Interviewer: What is the target, and where does the antibody sit?

Designer: It is the DNA-binding Runt domain of human Runt-related transcription factor 3. The antibody Fv covers several strands, their connecting loops and a short helix. All structures and outcomes here are computed predictions, unchecked by experiment.

Interviewer: The target sequence is: SMVDVLADHAGELVRTDSPNFLCSVLPSHWRCNKTLPVAFKVVALGDVPDGTVVTVMAGNDENYSAELRNASAVMKNQVARFNDLRFVGRSGRGKSFTLTITVFTNPTQVATYHRAIKVTVDGPREPRR

The starting Fv is: VH: QVQLVQSGAEVKKPGASVKVSCKASGYGFSWALFHWVRQAPGQGLEWMGRILPVIAFTKYAPRLQDRVTMTRDTSTSTVYMELSSLRSEDTAVYYCARFLWSDGDGDYTEFYWGQGTTVTVSS VL: DVVMTQSPLSLPVTLGQPASISCKSSQSVQDELGKNYLNWFQQRPGQSPRRLIYKASNRDSGVPDRFSGSGSGTDFTLKISRVEAEDVGVYYCMQDLHTPYTFGQGTRLEIK

Here is the predicted structure of the unmutated complex.
């Protein structure tokens, strides 16, 4: 079940607003244009044909259509794995992006990951000494 | 050294069921993709289906959909294939095969086969 | 189902000479991002299959560089630049874009 999957993969997967899709947990704060520590994945709980295109858009009230790199992937075996997805646009002081995941089935399906990631020029600060 | 170890040979009568196990070693079981492929004597390869352990999602070949069940046990890193209502034409070597996701290229980069399990269906 | 058609089905080759195997699919095995979901497997006598090539042209780890794959869409080729005695076996193409995944009939490579 979805509850069992999320319990087994705590810290790895998170719910979207759609009952049909899970996705990778993103770092709460990240440096712009930096490779993510783990590849972003979208997991389909319902049957999605292999070859289906999946895209990500990022936005909020500060930057409603943030520039991304590598924001397309292909669903295979219920997983769309984004090769080096990067957040180039910044989210704004104290703000996070919401991600819109679009799965190009017919009809098209959309899932939202709210308040997913804060993106800044400097990224998170390293602990001092 | 062997990454996938399958259960031993089986001899069955028509109408019976068989359950073949495939134990994976190493890490990455939940995100690996496991296929089952069979090969009748002197014949080519036939894909039977796949299972993705992380969500226990299965997809079966339509010809076998009514008779095949694939399951997994995460605690033992084992996948299973059960074929019911056996017929003489189900006599084959049954293979499991594993893909492992790789962070570096966004594609499946590893593909390993088990040693095969001979299932003989005869009266 | 996507039908995978291999030619030739029997391929006798002299040691040291090149070999070429064709695989044609009844539907495109290329996704909308341009990736080709075409694999080549080798099955030596009495052994489990071994993957040689994935995504049409990428050699798997440990596969000698005399093996190469090419093609796109519906037409694919496996080449062996210089056949060695250890290359005896049956070669299968396989598409893994459209379920059910399907294999070609196999090409039996033999040393003549």
């Amino acid at each position: 079940s979805m509850v069992d999957v999320l319990a087994d993969h705590a810290g790895e997967l998170v719910r979207t607003d759609s009952p049909n899709f899970l996705c990778s947990v993103l770092p709460s704060h990240w440096r712009c244009n930096k490779t993510l520590p783990v590849a972003f994945k979208v997991v389909a709980l319902g049957d999605v044909p292999d070859g289906t295109v999946v895209t990500v858009m990022a936005g909020n009230d500060e930057n409603y259509s943030a520039e991304l790199r590598n924001a397309s992937a292909v669903m295979k075996n219920q997983v769309a794995r984004f090769n080096d997805l990067r957040f180039v646009g910044r989210s704004g002081r104290g703000k996070s992006f919401t991600l819109t995941i679009t799965v190009f089935t017919n009809p098209t399906q959309v899932a939202t990951y709210h308040r997913a990631i804060k993106v800044t020029v400097d990224g998170p600060r390293e602990p001092r000494r | 050294q062997v990454q996938l170890v399958q259960s031993g040979a089986e001899v069955k009568k028509p109408g019976a069921s068989v359950k073949v196990s495939c134990k994976a070693s190493g890490y990455g079981f939940s995100w690996a993709l496991f296929h089952w492929v069979r090969q009748a004597p002197g014949q080519g390869l036939e894909w039977m289906g796949r299972i993705l352990p992380v969500i226990a999602f299965t997809k079966y070949a339509p010809r076998l959909q009514d008779r095949v069940t694939m399951t997994r046990d995460t605690s033992t890193s084992t996948v299973y294939m059960e074929l019911s209502s056996l017929r003489s034409e189900d006599t084959a070597v049954y293979y499991c095969a594993r893909f492992l996701w790789s962070d570096g290229d966004g594609d499946y980069t590893e593909f390993y086969w088990g040693q095969g399990t001979t299932v003989t269906v005869s009266s | 189902d996507v039908v995978m058609t291999q030619s030739p089905l029997s391929l006798p080759v002299t040691l040291g000479q090149p070999a070429s195997i064709s695989c044609k699919s009844s539907q495109s095995v290329q996704d909308e991002l341009g990736k080709n979901y075409l694999n080549w497997f080798q099955q030596r006598p009495g052994q489990s299959p071994r993957r040689l090539i994935y995504k049409a042209s990428n050699r798997d780890s440990g596969v000698p560089d005399r093996f190469s794959g090419s093609g796109s869409g519906t037409d694919f080729t496996l080449k062996i630049s210089r056949v060695e005695a250890e290359d005896v076996g049956v070669y299968y193409c396989m598409q893994d874009l459209h379920t059910p995944y399907t294999f070609g009939q196999g090409t039996r490579l033999e040393i003549k």

Numbering runs sequentially along each chain. Binder residues are marked heavy or light, and the rest are the target's.

Heavy Y108 only grazes K76 and N77. What's heavy Y108E likely to do to binding?

Designer: Likely enhance it, so the change stays. The glutamate finds no lasting partner, so contacts don't explain the gain.

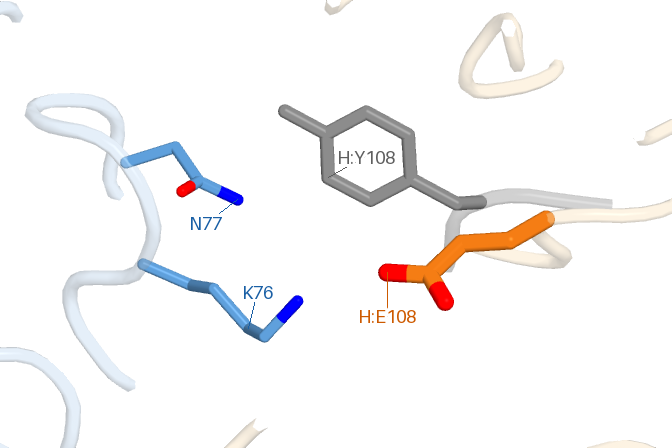
Heavy Y108E near K76 and N77, with the old side chain gray, the new one orange and target residues blue. Each close-up shows one of several predicted models, with close polar atoms joined by dashes; the discussion ignores those that don't recur across predictions.

Interviewer: Heavy G104 and D105 both skim R81 and N83, the glycine also A39. Does heavy G104Y+D105S leave affinity intact?

Designer: Yes, predicted affinity is about the same. The tyrosine hydrogen-bonds to T35 and the serine skims N83, without net benefit. Neither is kept.

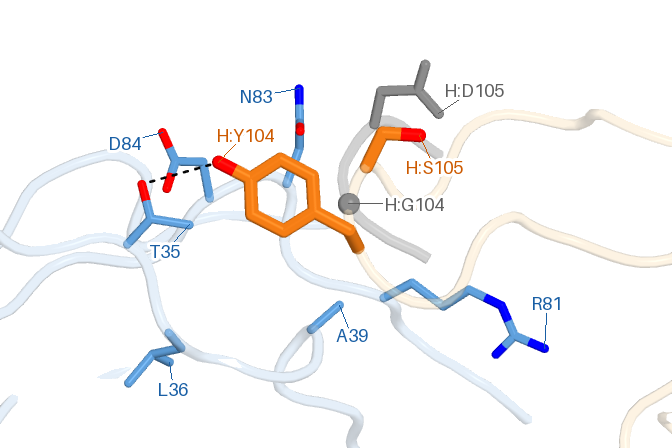
Heavy G104Y+D105S with T35, A39, R81 and N83.

Interviewer: Heavy W31 hydrogen-bonds to E12 and nestles among L13, K41, V43 and V79. Does heavy W31N favour or disfavour binding?

Designer: It strongly disfavours predicted binding. The mutant has no reliable pose, but asparagine is presumably too small and polar to cover that largely hydrophobic patch.

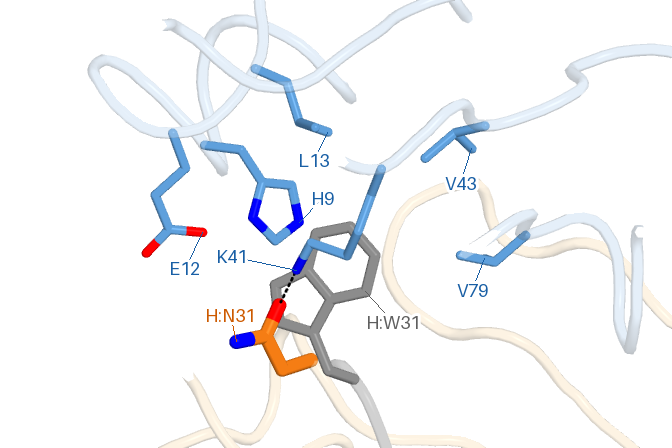
Heavy W31N with E12, L13, K41, V43 and V79.

Interviewer: Heavy W101 rests on V79 and R81, while heavy D105 skims R81 and N83. What's heavy W101F+D105W likely to do?

Designer: Likely diminish binding. The phenylalanine keeps V79 but loses R81, the new tryptophan meets T35, and heavy R50 loses its salt bridge to D50. The smaller ring may cover R81 poorly, though either change could be responsible.

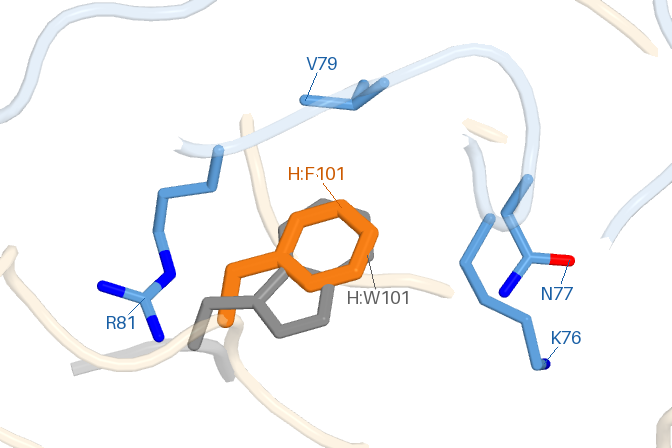
Heavy W101F with V79 and R81.

Interviewer: Heavy E108 has no stable contact, and light D96 holds K76 by a salt bridge and a backbone hydrogen bond. Does heavy E108Y + light D96K preserve affinity?

Designer: No, predicted affinity drops sharply, and the pose becomes uncertain. Restoring tyrosine undoes an earlier gain, and a lysine facing K76 probably adds charge repulsion.

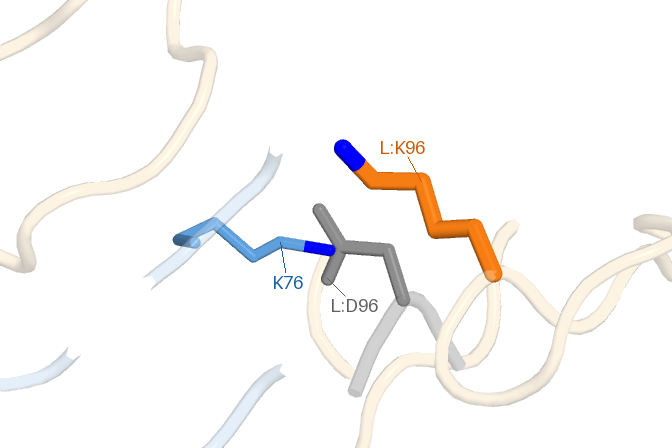
Light D96K with K76.

Interviewer: Heavy V54 touches H9, and heavy D105 lies loosely by R81 and N83. Comment on whether heavy V54L+D105P favours binding.

Designer: It greatly favours predicted binding, making this the best design so far. Leucine reaches V5, L13 and V43 as well as H9. Proline meets T35 and D84, and heavy G106 gains a backbone hydrogen bond to N83. Fuller hydrophobic packing and a stiffer loop may both help, but their shares can't be separated.

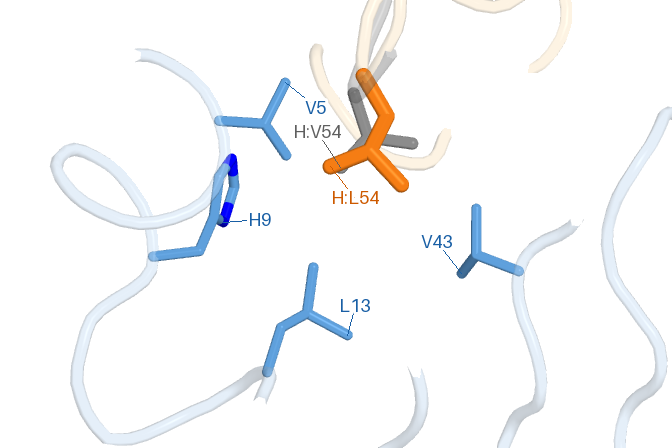
Heavy V54L with V5, H9, L13 and V43.

Interviewer: On that background, what's heavy W101D likely to do, given the tryptophan's contacts with V79 and R81?

Designer: Likely diminish binding. Aspartate lies against K76 instead, and heavy G104 and G106 lose their backbone hydrogen bonds to R81, although heavy D107 gains a salt bridge there. The large ring may organise the loop around that arginine.

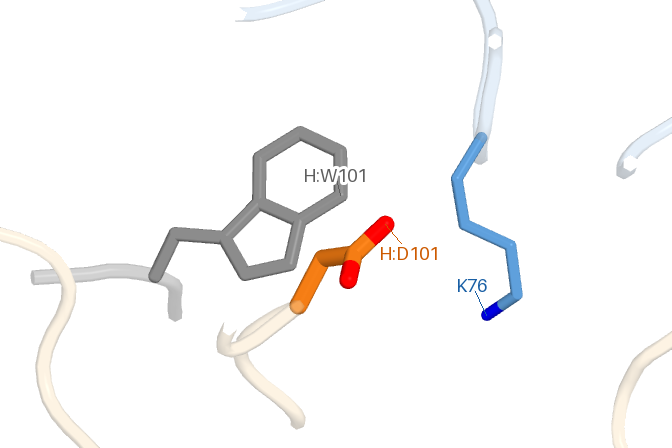
Heavy W101D near K76, with the old binder laid onto the new pose.

Interviewer: Heavy F57 leans on D47 and Q78. Does heavy F57N leave affinity intact?

Designer: Yes, modelled affinity holds, though the change isn't adopted. Asparagine retains Q78. The salt bridges to D47 and D50 disappear, perhaps offset by new contacts from heavy D103 to V38 and A39.

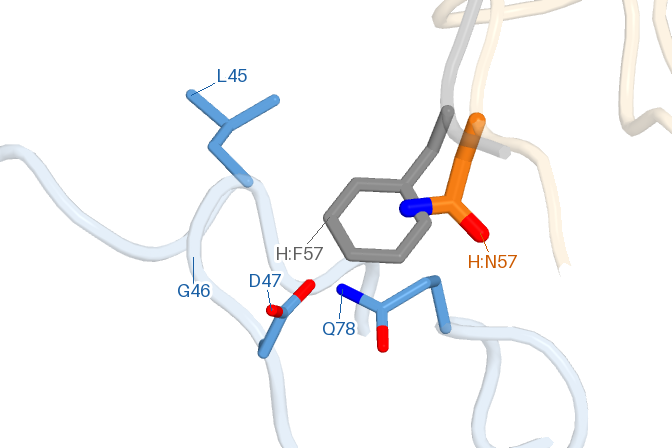
Heavy F57N with D47 and Q78.

Interviewer: Take that phenylalanine together with light Y101, which hydrogen-bonds to D50, K76 and N77. Does heavy F57R + light Y101H favour or disfavour binding?

Designer: It disfavours binding in the prediction. Arginine keeps Q78, bonds to the L45 backbone and pairs with D47, but heavy K59 loses its own bridge to D47. Histidine makes no lasting contact. The mutant seems to swap one salt bridge for another while giving up the tyrosine's bonds.

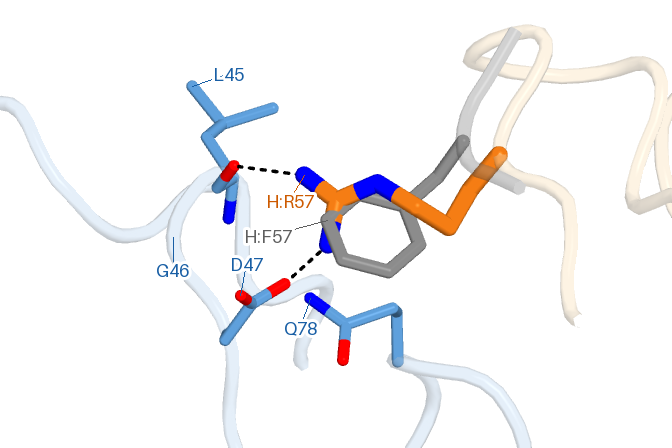
Heavy F57R with L45, D47 and Q78.

Interviewer: Heavy G106 bonds through its backbone to R81 and N83. What's heavy G106Q likely to do?

Designer: Likely weaken binding. Both bonds go, glutamine merely brushes R81, and heavy W101 slips off that arginine. The loop may not accommodate a long side chain here.

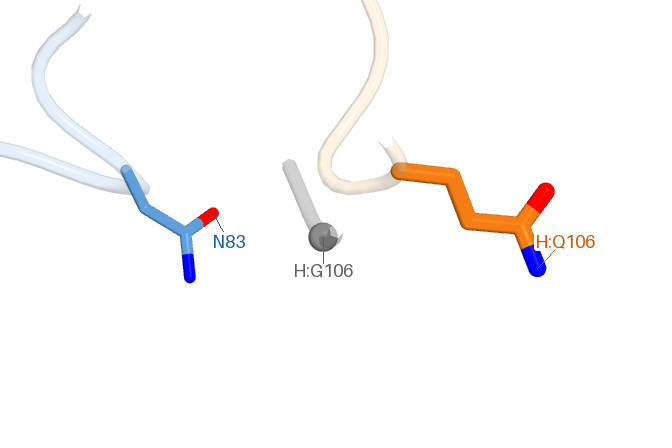
Heavy G106Q with N83.

Interviewer: Does heavy G106S, at the same glycine, leave affinity intact?

Designer: Yes, computed affinity is similar, so glycine stays. Serine keeps the backbone bond to R81, and heavy D107 gains a salt bridge there. A small residue apparently fits more easily than glutamine.

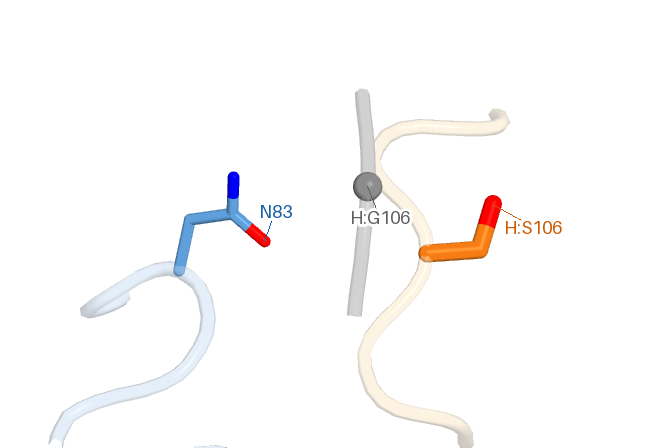
Heavy G106S with N83.

Interviewer: Heavy L33 sits against N77, while heavy F99 has no consistent target contact. Comment on heavy L33T+F99E.

Designer: It favours predicted binding, and both changes carry forward. Threonine hydrogen-bonds to N77, though light Y101 stops doing so, and glutamate forms a salt bridge with K76. Polar partners plausibly suit this patch better than hydrophobic ones, but neither change is assessed alone.

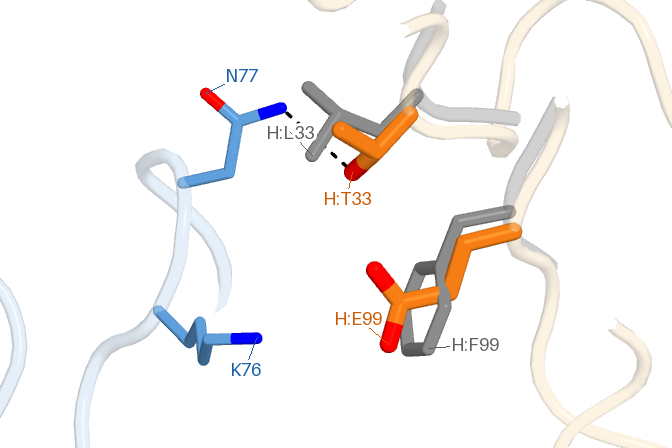
Heavy L33T+F99E with K76 and N77.

Interviewer: Heavy G104 makes a backbone hydrogen bond to R81. What's heavy G104D likely to do to binding?

Designer: Likely nothing, so the best design so far stands. Aspartate makes the same backbone bond, which probably needs no particular side chain.

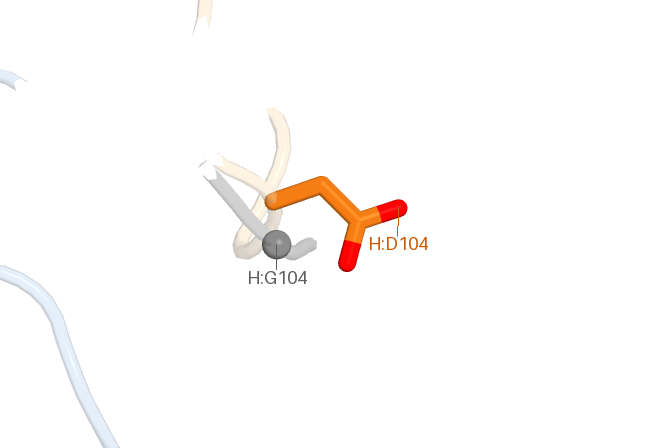
Heavy G104D, with no target residue close enough to draw.

Interviewer: Heavy L52 grazes N77, Q78 and V79, and heavy G104 has that bond to R81. Does heavy L52F+G104T leave affinity intact?

Designer: Yes, expected affinity is about level, and neither is kept. Phenylalanine presses more closely on those residues and threonine keeps the backbone bond. Heavy E99 loses its bridge to K76, possibly cancelling any gain.

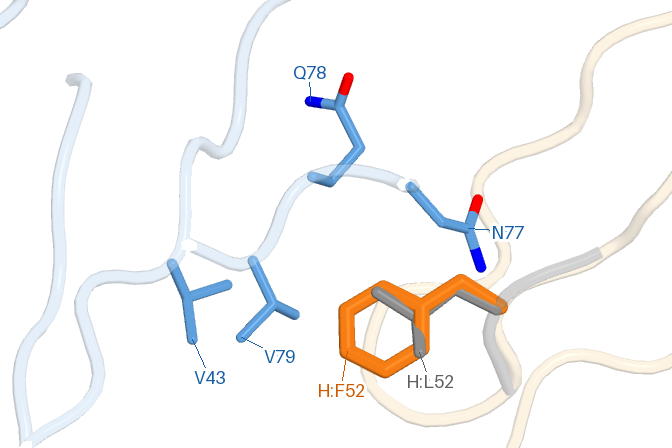
Heavy L52F with N77, Q78 and V79.

Interviewer: Which design is best overall?

Designer: The one carrying heavy L33T+V54L+F99E+D105P+Y108E, predicted to bind far better than the start: VH: QVQLVQSGAEVKKPGASVKVSCKASGYGFSWATFHWVRQAPGQGLEWMGRILPLIAFTKYAPRLQDRVTMTRDTSTSTVYMELSSLRSEDTAVYYCARELWSDGPGDETEFYWGQGTTVTVSS VL: DVVMTQSPLSLPVTLGQPASISCKSSQSVQDELGKNYLNWFQQRPGQSPRRLIYKASNRDSGVPDRFSGSGSGTDFTLKISRVEAEDVGVYYCMQDLHTPYTFGQGTRLEIK

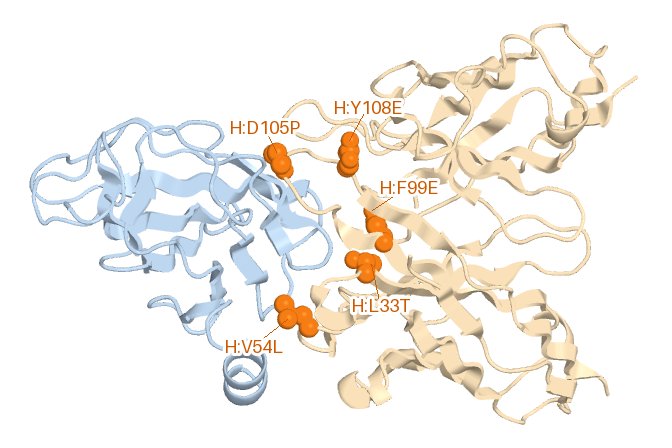
The whole final complex, with the target pale blue, the binder pale orange and side chains that differ from the start as orange spheres.

Interviewer: So what does this target want from a binder?

Designer: The predictions favour substantial hydrophobic side chains over V5, L13 and V43, supplied by heavy W31, L54 and I55. Around K76 they favour acids, light D96 and heavy E99, with hydrogen-bonding partners nearby: heavy T33 for N77 and light Y101 for D50. Basic heavy R50 and K59 complement the target's D50 and D47. At R81 they favour heavy W101 and backbone bonds from its loop, which also carries heavy P105 and E108.

Heavy positions 57 and 104 tolerate some variety. The predictions argue against shrinking either tryptophan or putting a long side chain at heavy 106 and, less directly, against a positive charge facing K76 or losing light Y101. Extra contacts alone do not guarantee better predicted binding.